Target, a winged helix-turn-helix transcriptional regulator from the Rhizobium/Agrobacterium group: MRRLSEQDSSLYLRRCSQVLNILSNAKRLEVVLTLLKGERSVTQLAHQIDLSQSALSQHLAKMREAGVVETRRHGLVVYYRIAMPGVSGLLEEVKQFLEANPEKG

Starting minibinder: PSNLSPEERERKRKIRQEIEYLESSNEGAPPIIPAIIHVLRRAVGGDEELSEFVDQIEEILIENYNENERRIAELRELLAQ

Predicted structure:
Amino acid sequence: MRRLSEQDSSLYLRRCSQVLNILSNAKRLEVVLTLLKGERSVTQLAHQIDLSQSALSQHLAKMREAGVVETRRHGLVVYYRIAMPGVSGLLEEVKQFLEANPEKG
Amino acid sequence: PSNLSPEERERKRKIRQEIEYLESSNEGAPPIIPAIIHVLRRAVGGDEELSEFVDQIEEILIENYNENERRIAELRELLAQ
């Protein structure tokens, strides 16, 4: 085994786990799906997401820390956008699995 | 409750805000986590090293969920005092 592949696996595990943890809940998935349609300010996101501004801001901070979203500033307004283009492909696969396997029972 | 000091009301409000964040962090996770893991297992095929990697990811996702649940319980206990 290559020494570099062992080091790469550990770094990859941390990054993958952080990103997948972001995607493992309904509220952050709703944010991602909204942002895949275009960038949004916190105010625009708050109109769609059933969360207080405090909770929404905490979710956005975690998503930014994980590299799933990034910010762009225009004047005094901060806009969020998807920073990880591969996330849409992963979510499409997850959606197809859930639709094929409705877990009601 | 209305006889709490301003500092006690602020402390309880902050606790309720943290509970909301943690509960929303776990919302929907039970069906979503298995779906994510299924997609990953399919992508890695039969590779033993990558399968071990996926097992470690699953363990981390489940532990994060359980930690949130434990923290919520602790915070609800603080609110009841």

All structures and binding effects described here came from calculation, not experiment.

## Step 1

The binder edits were glutamate 20 to leucine, isoleucine 36 to valine and histidine 38 to methionine. Glu20 had hydrogen-bonded to target Ser52 and touched Ala55, Ile36 had packed against target Leu23 and Ser24, and His38 against Phe97. Predicted affinity decreased sharply relative to the starting design, which remained the reference. No reliable pose emerged, and no single edit could be blamed.

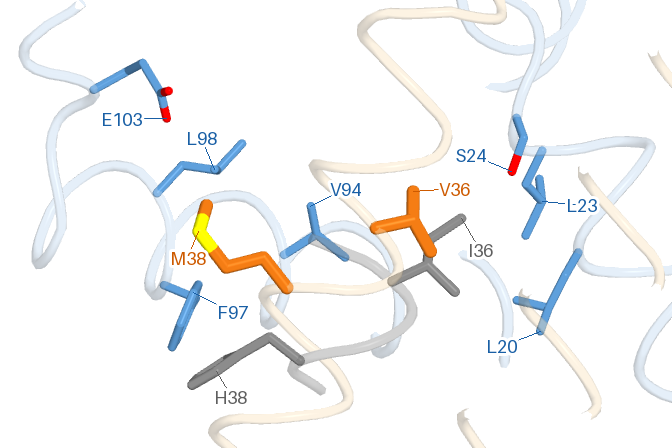
Isoleucine 36 to valine and histidine 38 to methionine near target Leu23, Ser24 and Phe97, with old side chains gray, new ones orange and target residues blue. In every panel, a dashed line is a polar contact in that particular model; the discussion ignores those that don't recur across predictions.

## Step 2

This step changed glutamate 20 to isoleucine, alanine 35 to tyrosine and glutamine 56 to isoleucine. These had contacted target Ser52 and Ala55, Phe97 and Leu98, and Leu13, respectively. The calculation strongly disfavored the set and left its placement uncertain. Lost hydrogen bonds or crowding by tyrosine could have been responsible.

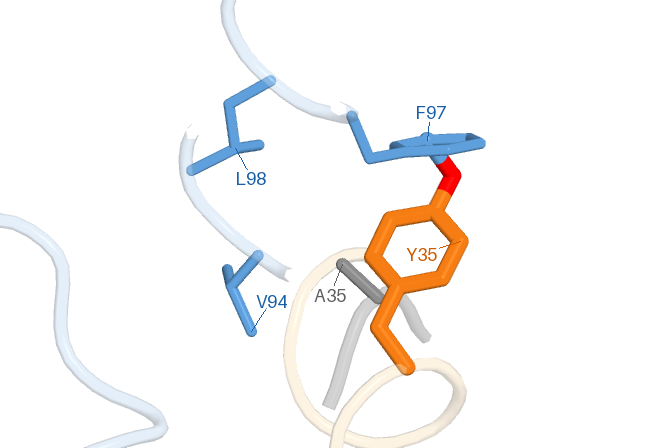
Alanine 35 to tyrosine, with target Val94, Phe97 and Leu98.

## Step 3

Histidine 38 to serine was paired with glutamine 56 to glutamate, at positions resting on target Phe97 and Leu13. Predicted affinity decreased. Both contacts persisted, but serine may have covered less of the aromatic ring, and a charge may have suited leucine poorly.

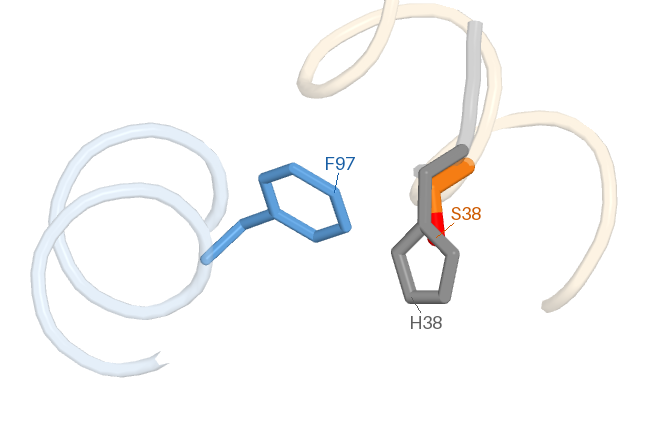
Histidine 38 to serine, with target Phe97.

## Step 4

Next came isoleucine 33 to proline and phenylalanine 53 to methionine. Ile33 had grazed target Ser24, while Phe53 had packed against target Tyr12, Leu13 and Cys16. The pair was heavily disfavored by the calculation, with no dependable pose. Proline may have distorted the binder's second helix, or methionine may have replaced the flat ring poorly.

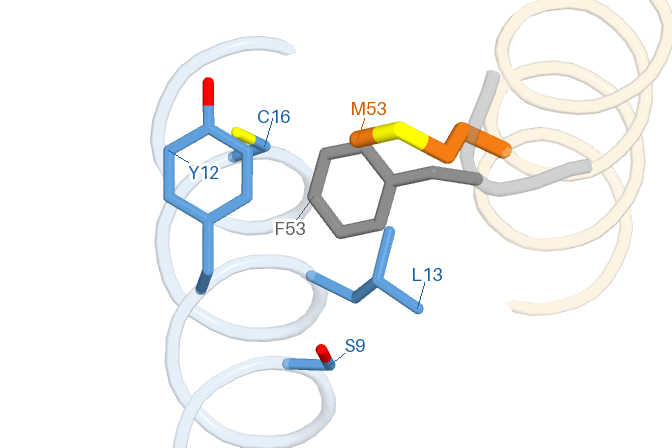
Phenylalanine 53 to methionine, with target Tyr12, Leu13 and Cys16.

## Step 5

The edits were glutamine 17 to lysine and isoleucine 33 to lysine. Gln17 had lightly touched target Ser54 and Gln58, and Ile33 target Ser24. A large decrease in predicted affinity followed, and the binder could not be placed reliably. Such marginal contacts did not explain the loss.

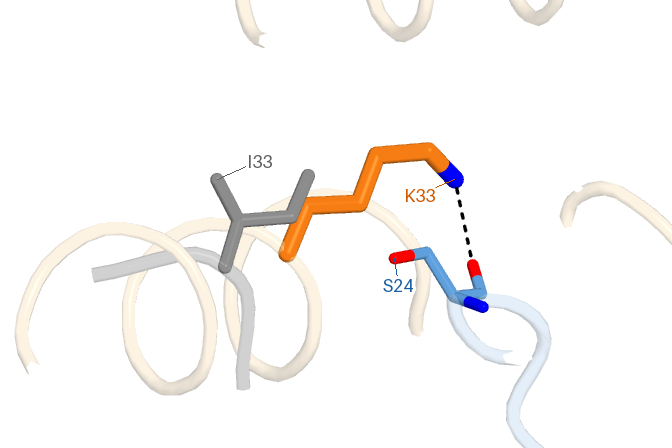
Isoleucine 33 to lysine, with target Ser24.

## Step 6

Glutamate 18 to glutamine accompanied serine 24 to threonine in the first helix. Glu18 had lacked a steady partner, and binder Ser24 had hydrogen-bonded to target His59. Predicted affinity increased, and this design became the reference. Thr24 kept the bond and added packing against target Lys27 and Leu51, plausibly through its extra methyl group. Gln18 brushed target Gln58 and binder Gln17 settled against target Ser54, so either edit might have helped.

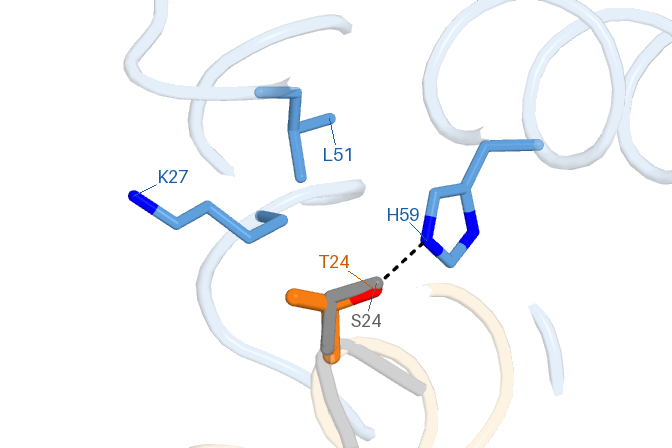
Serine 24 to threonine, with target Lys27, Leu51 and His59.

## Step 7

Glutamine 17 to glutamate altered a residue packed against target Ser54. Predicted affinity was essentially unchanged, and the reference stayed. Glu17 added a hydrogen bond to Ser54, perhaps offset by the cost of stripping water from a charged group.

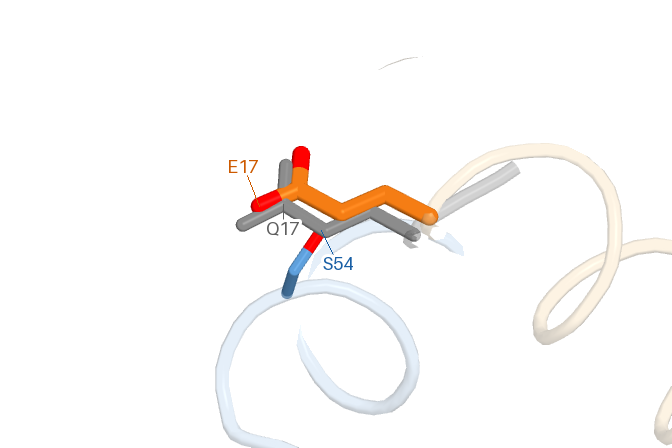
Glutamine 17 to glutamate, with target Ser54.

## Step 8

This step combined glutamine 17 to methionine, alanine 29 to valine and leucine 50 to phenylalanine. Gln17 had rested on target Ser54, while Ala29 and Leu50 had skimmed target Ser24 and Arg3. The calculation strongly disfavored the combination. No trustworthy pose was available to explain it, though valine may have been too bulky.

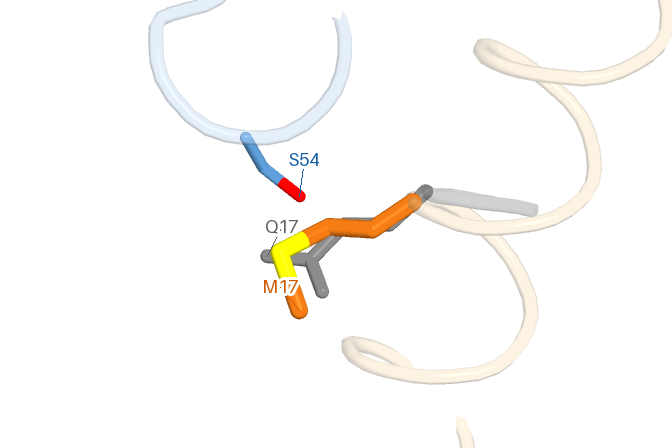
Glutamine 17 to methionine, with target Ser54.

## Step 9

Alanine 29 to serine changed a second-helix residue in faint contact with target Ser24. The edit was favored by the calculation and entered the reference. Ser29 hydrogen-bonded to the backbone of target Ser24, suggesting that a hydroxyl reached this polar partner with little added bulk.

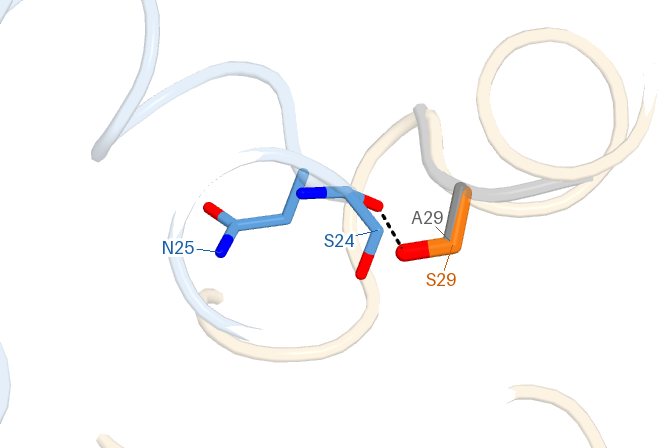
Alanine 29 to serine, with target Ser24 and Asn25.

## Step 10

The edits were glutamine 18 to glutamate, threonine 24 to aspartate and isoleucine 57 to leucine. Gln18 had brushed target Gln58, Thr24 had engaged target Lys27, Leu51 and His59, and Ile57 had packed on target Leu20. Predicted affinity decreased steeply. Leu57 spread onto target Leu13, Cys16 and Ser17, and Asp24 made a backbone hydrogen bond to target Asn25, but its Lys27 and His59 contacts vanished. Binder Glu20 also lost its bond to the target Ser52 backbone. Disruption around this polar patch probably outweighed the gains.

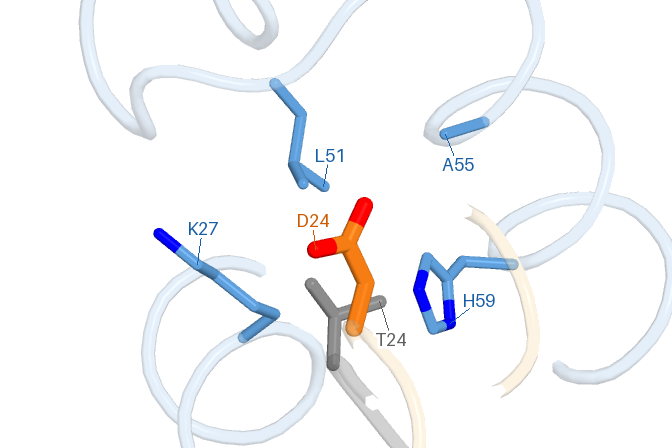
Threonine 24 to aspartate, with target Lys27, Leu51, Ala55 and His59.

## Step 11

Serine 29 to asparagine replaced the hydroxyl bonded to the backbone of target Ser24. The calculation disfavored it by a wide margin and found no convincing pose. Asparagine can also form hydrogen bonds, but was probably too large here.

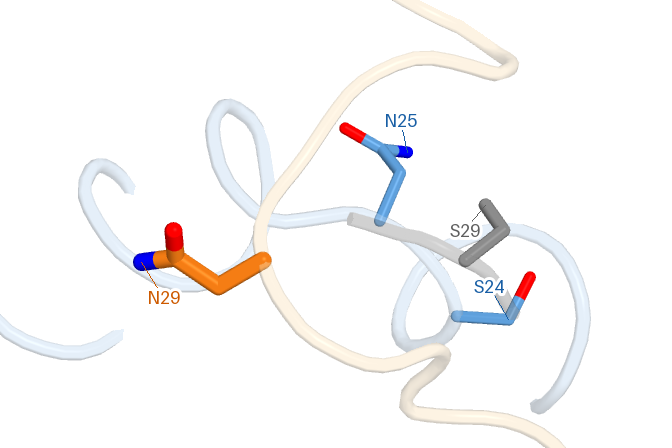
Serine 29 to asparagine, laid onto the earlier design's pose, with target Ser24 and Asn25.

## Step 12

Glutamine 17 to glutamate returned alongside proline 31 to aspartate and aspartate 47 to valine. Gln17 had packed on target Ser54, Pro31 had grazed target Leu98 and Glu103, and Asp47, in a loop, had no steady partner. Predicted affinity increased, making this the reference. Glu17 again hydrogen-bonded to Ser54, Asp31 sat near the like-charged Glu103, and Val47 made no lasting contact. Since Glu17 alone had been neutral earlier, these contacts did not readily explain the gain.

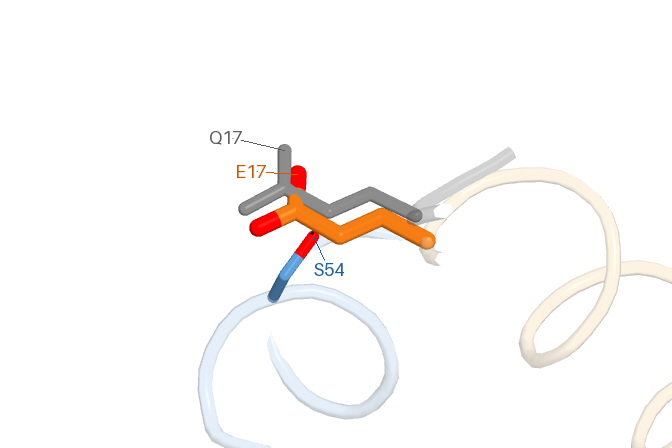
Glutamine 17 to glutamate, with target Ser54.

## Step 13

Alanine 35 to tryptophan enlarged a residue lying against target Phe97 and Leu98. Predicted affinity decreased greatly, and the pose became unreliable. Together with the tyrosine in step 2, this suggested too little room for an aromatic ring.

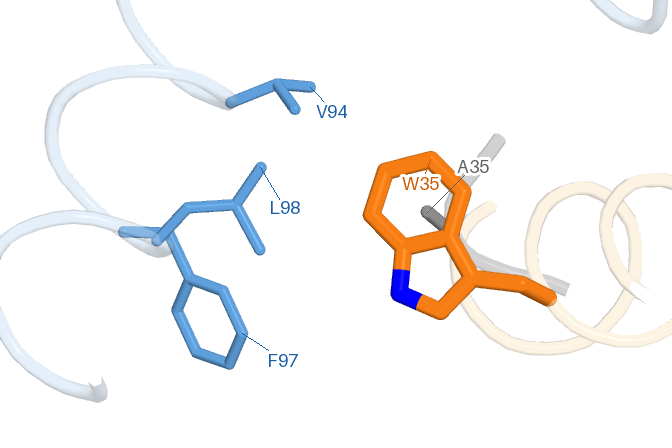
Alanine 35 to tryptophan, with target Val94, Phe97 and Leu98.

## Step 14

Threonine 24 to leucine replaced a residue that had packed on target Lys27 and Leu51 and hydrogen-bonded to His59. The edit was strongly disfavored by the calculation, without a credible pose. Like aspartate, leucine lacked the small hydroxyl side chain that seemed to suit His59.

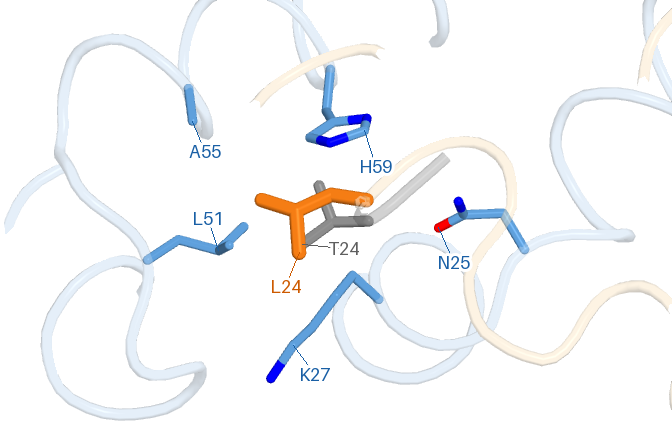
Threonine 24 to leucine, with target Lys27, Leu51 and His59.

## Step 15

Glutamate 20 to leucine was now tried alone. Glu20 had hydrogen-bonded to target Ser52, including its backbone, and touched Ala55. The result was a large decrease in predicted affinity. Leu20 kept only the Ala55 packing, and binder Glu17 lost its packing on target Ser54. The Ser52 bonds appeared to be an anchor, consistent with steps 1 and 2.

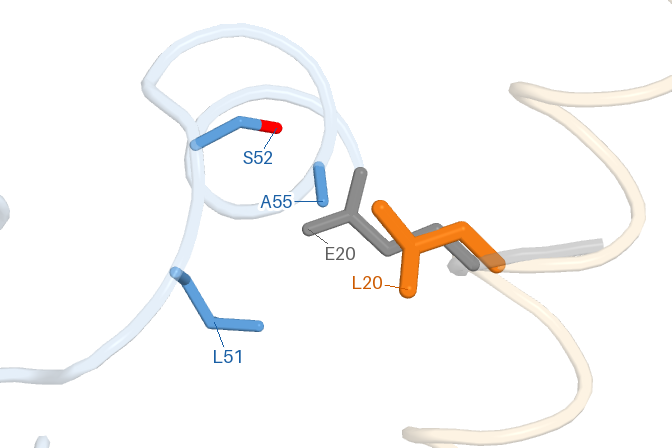
Glutamate 20 to leucine, with target Leu51, Ser52 and Ala55.

## Step 16

Serine 25 to aspartate placed a charge where the binder had lightly touched target Asn25, Arg28 and His59. The calculation heavily disfavored it. Asp25 formed salt bridges with target Arg28 and Lys62 and a backbone hydrogen bond to Asn25. However, binder Val39, Arg42 and Asn64 lost their respective packing on target Leu90, salt bridge to Glu93 and hydrogen bond to Asn21. The local attraction may have pulled the binder out of alignment.

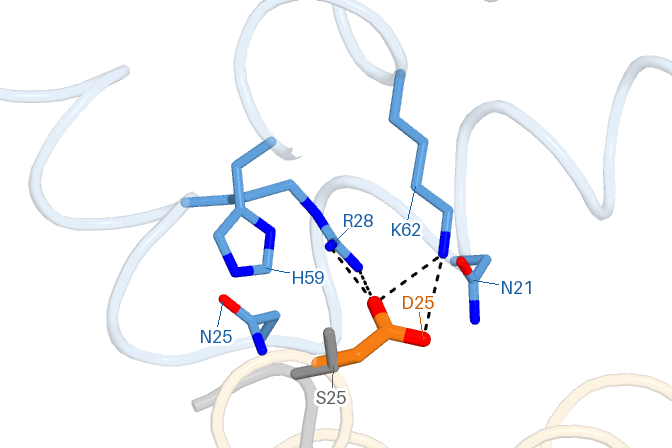
Serine 25 to aspartate, with target Asn25, Arg28, His59 and Lys62.

## Step 17

Leucine 40 to alanine shortened a residue at the edge of target Leu20. Predicted affinity decreased, and the edit was dropped. Ala40 made no steady contact, binder Ile36 and Ile57 gained packing on target Leu20 and Leu13, and binder Asn64 lost its packing on target Asn21. Leu40 may have supported the surrounding helices.

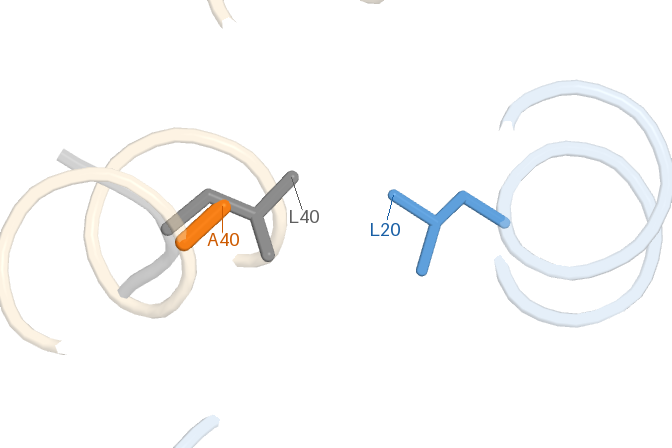
Leucine 40 to alanine, with target Leu20.

## What the predictions favored

The step 12 design was the best overall, with a confidently modelled interface and far higher predicted affinity than the start. It carried Glu17, Gln18, Thr24, Ser29, Asp31 and Val47.

Final sequence: PSNLSPEERERKRKIREQIEYLETSNEGSPDIIPAIIHVLRRAVGGVEELSEFVDQIEEILIENYNENERRIAELRELLAQ

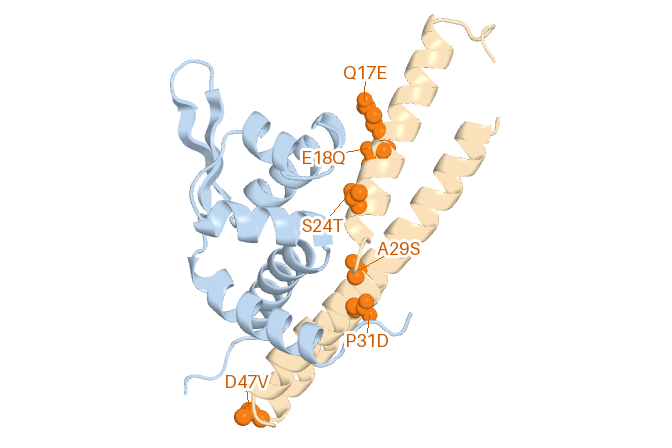
The final complex, target pale blue and binder pale orange, with side chains that differ from the start as orange spheres.

On the polar side, the predictions favored binder Glu20 bonding to target Ser52, with small hydroxyl residues at binder positions 24 and 29 for target His59 and the Ser24 backbone. Binder Tyr21 lay against target Gln58 and His59.

Nonpolar side chains carried much of the remaining interface, though most were never tested alone. Binder Ile32, Ile36, Phe53, Ile57, Ile60 and Leu61 covered the target surface from Tyr12 to Leu29. A small Ala35, with His38 and Val39, met target Leu90, Val94, Phe97 and Leu98. Binder Arg42 and Asn64 added polar links to target Glu93 and Asn21.

The predictions argued against leucine at binder positions 20 or 24, extra bulk at 29 or 35, and shortening Leu40. They also disfavored aspartate at 25, whose new salt bridges came at the expense of contacts elsewhere.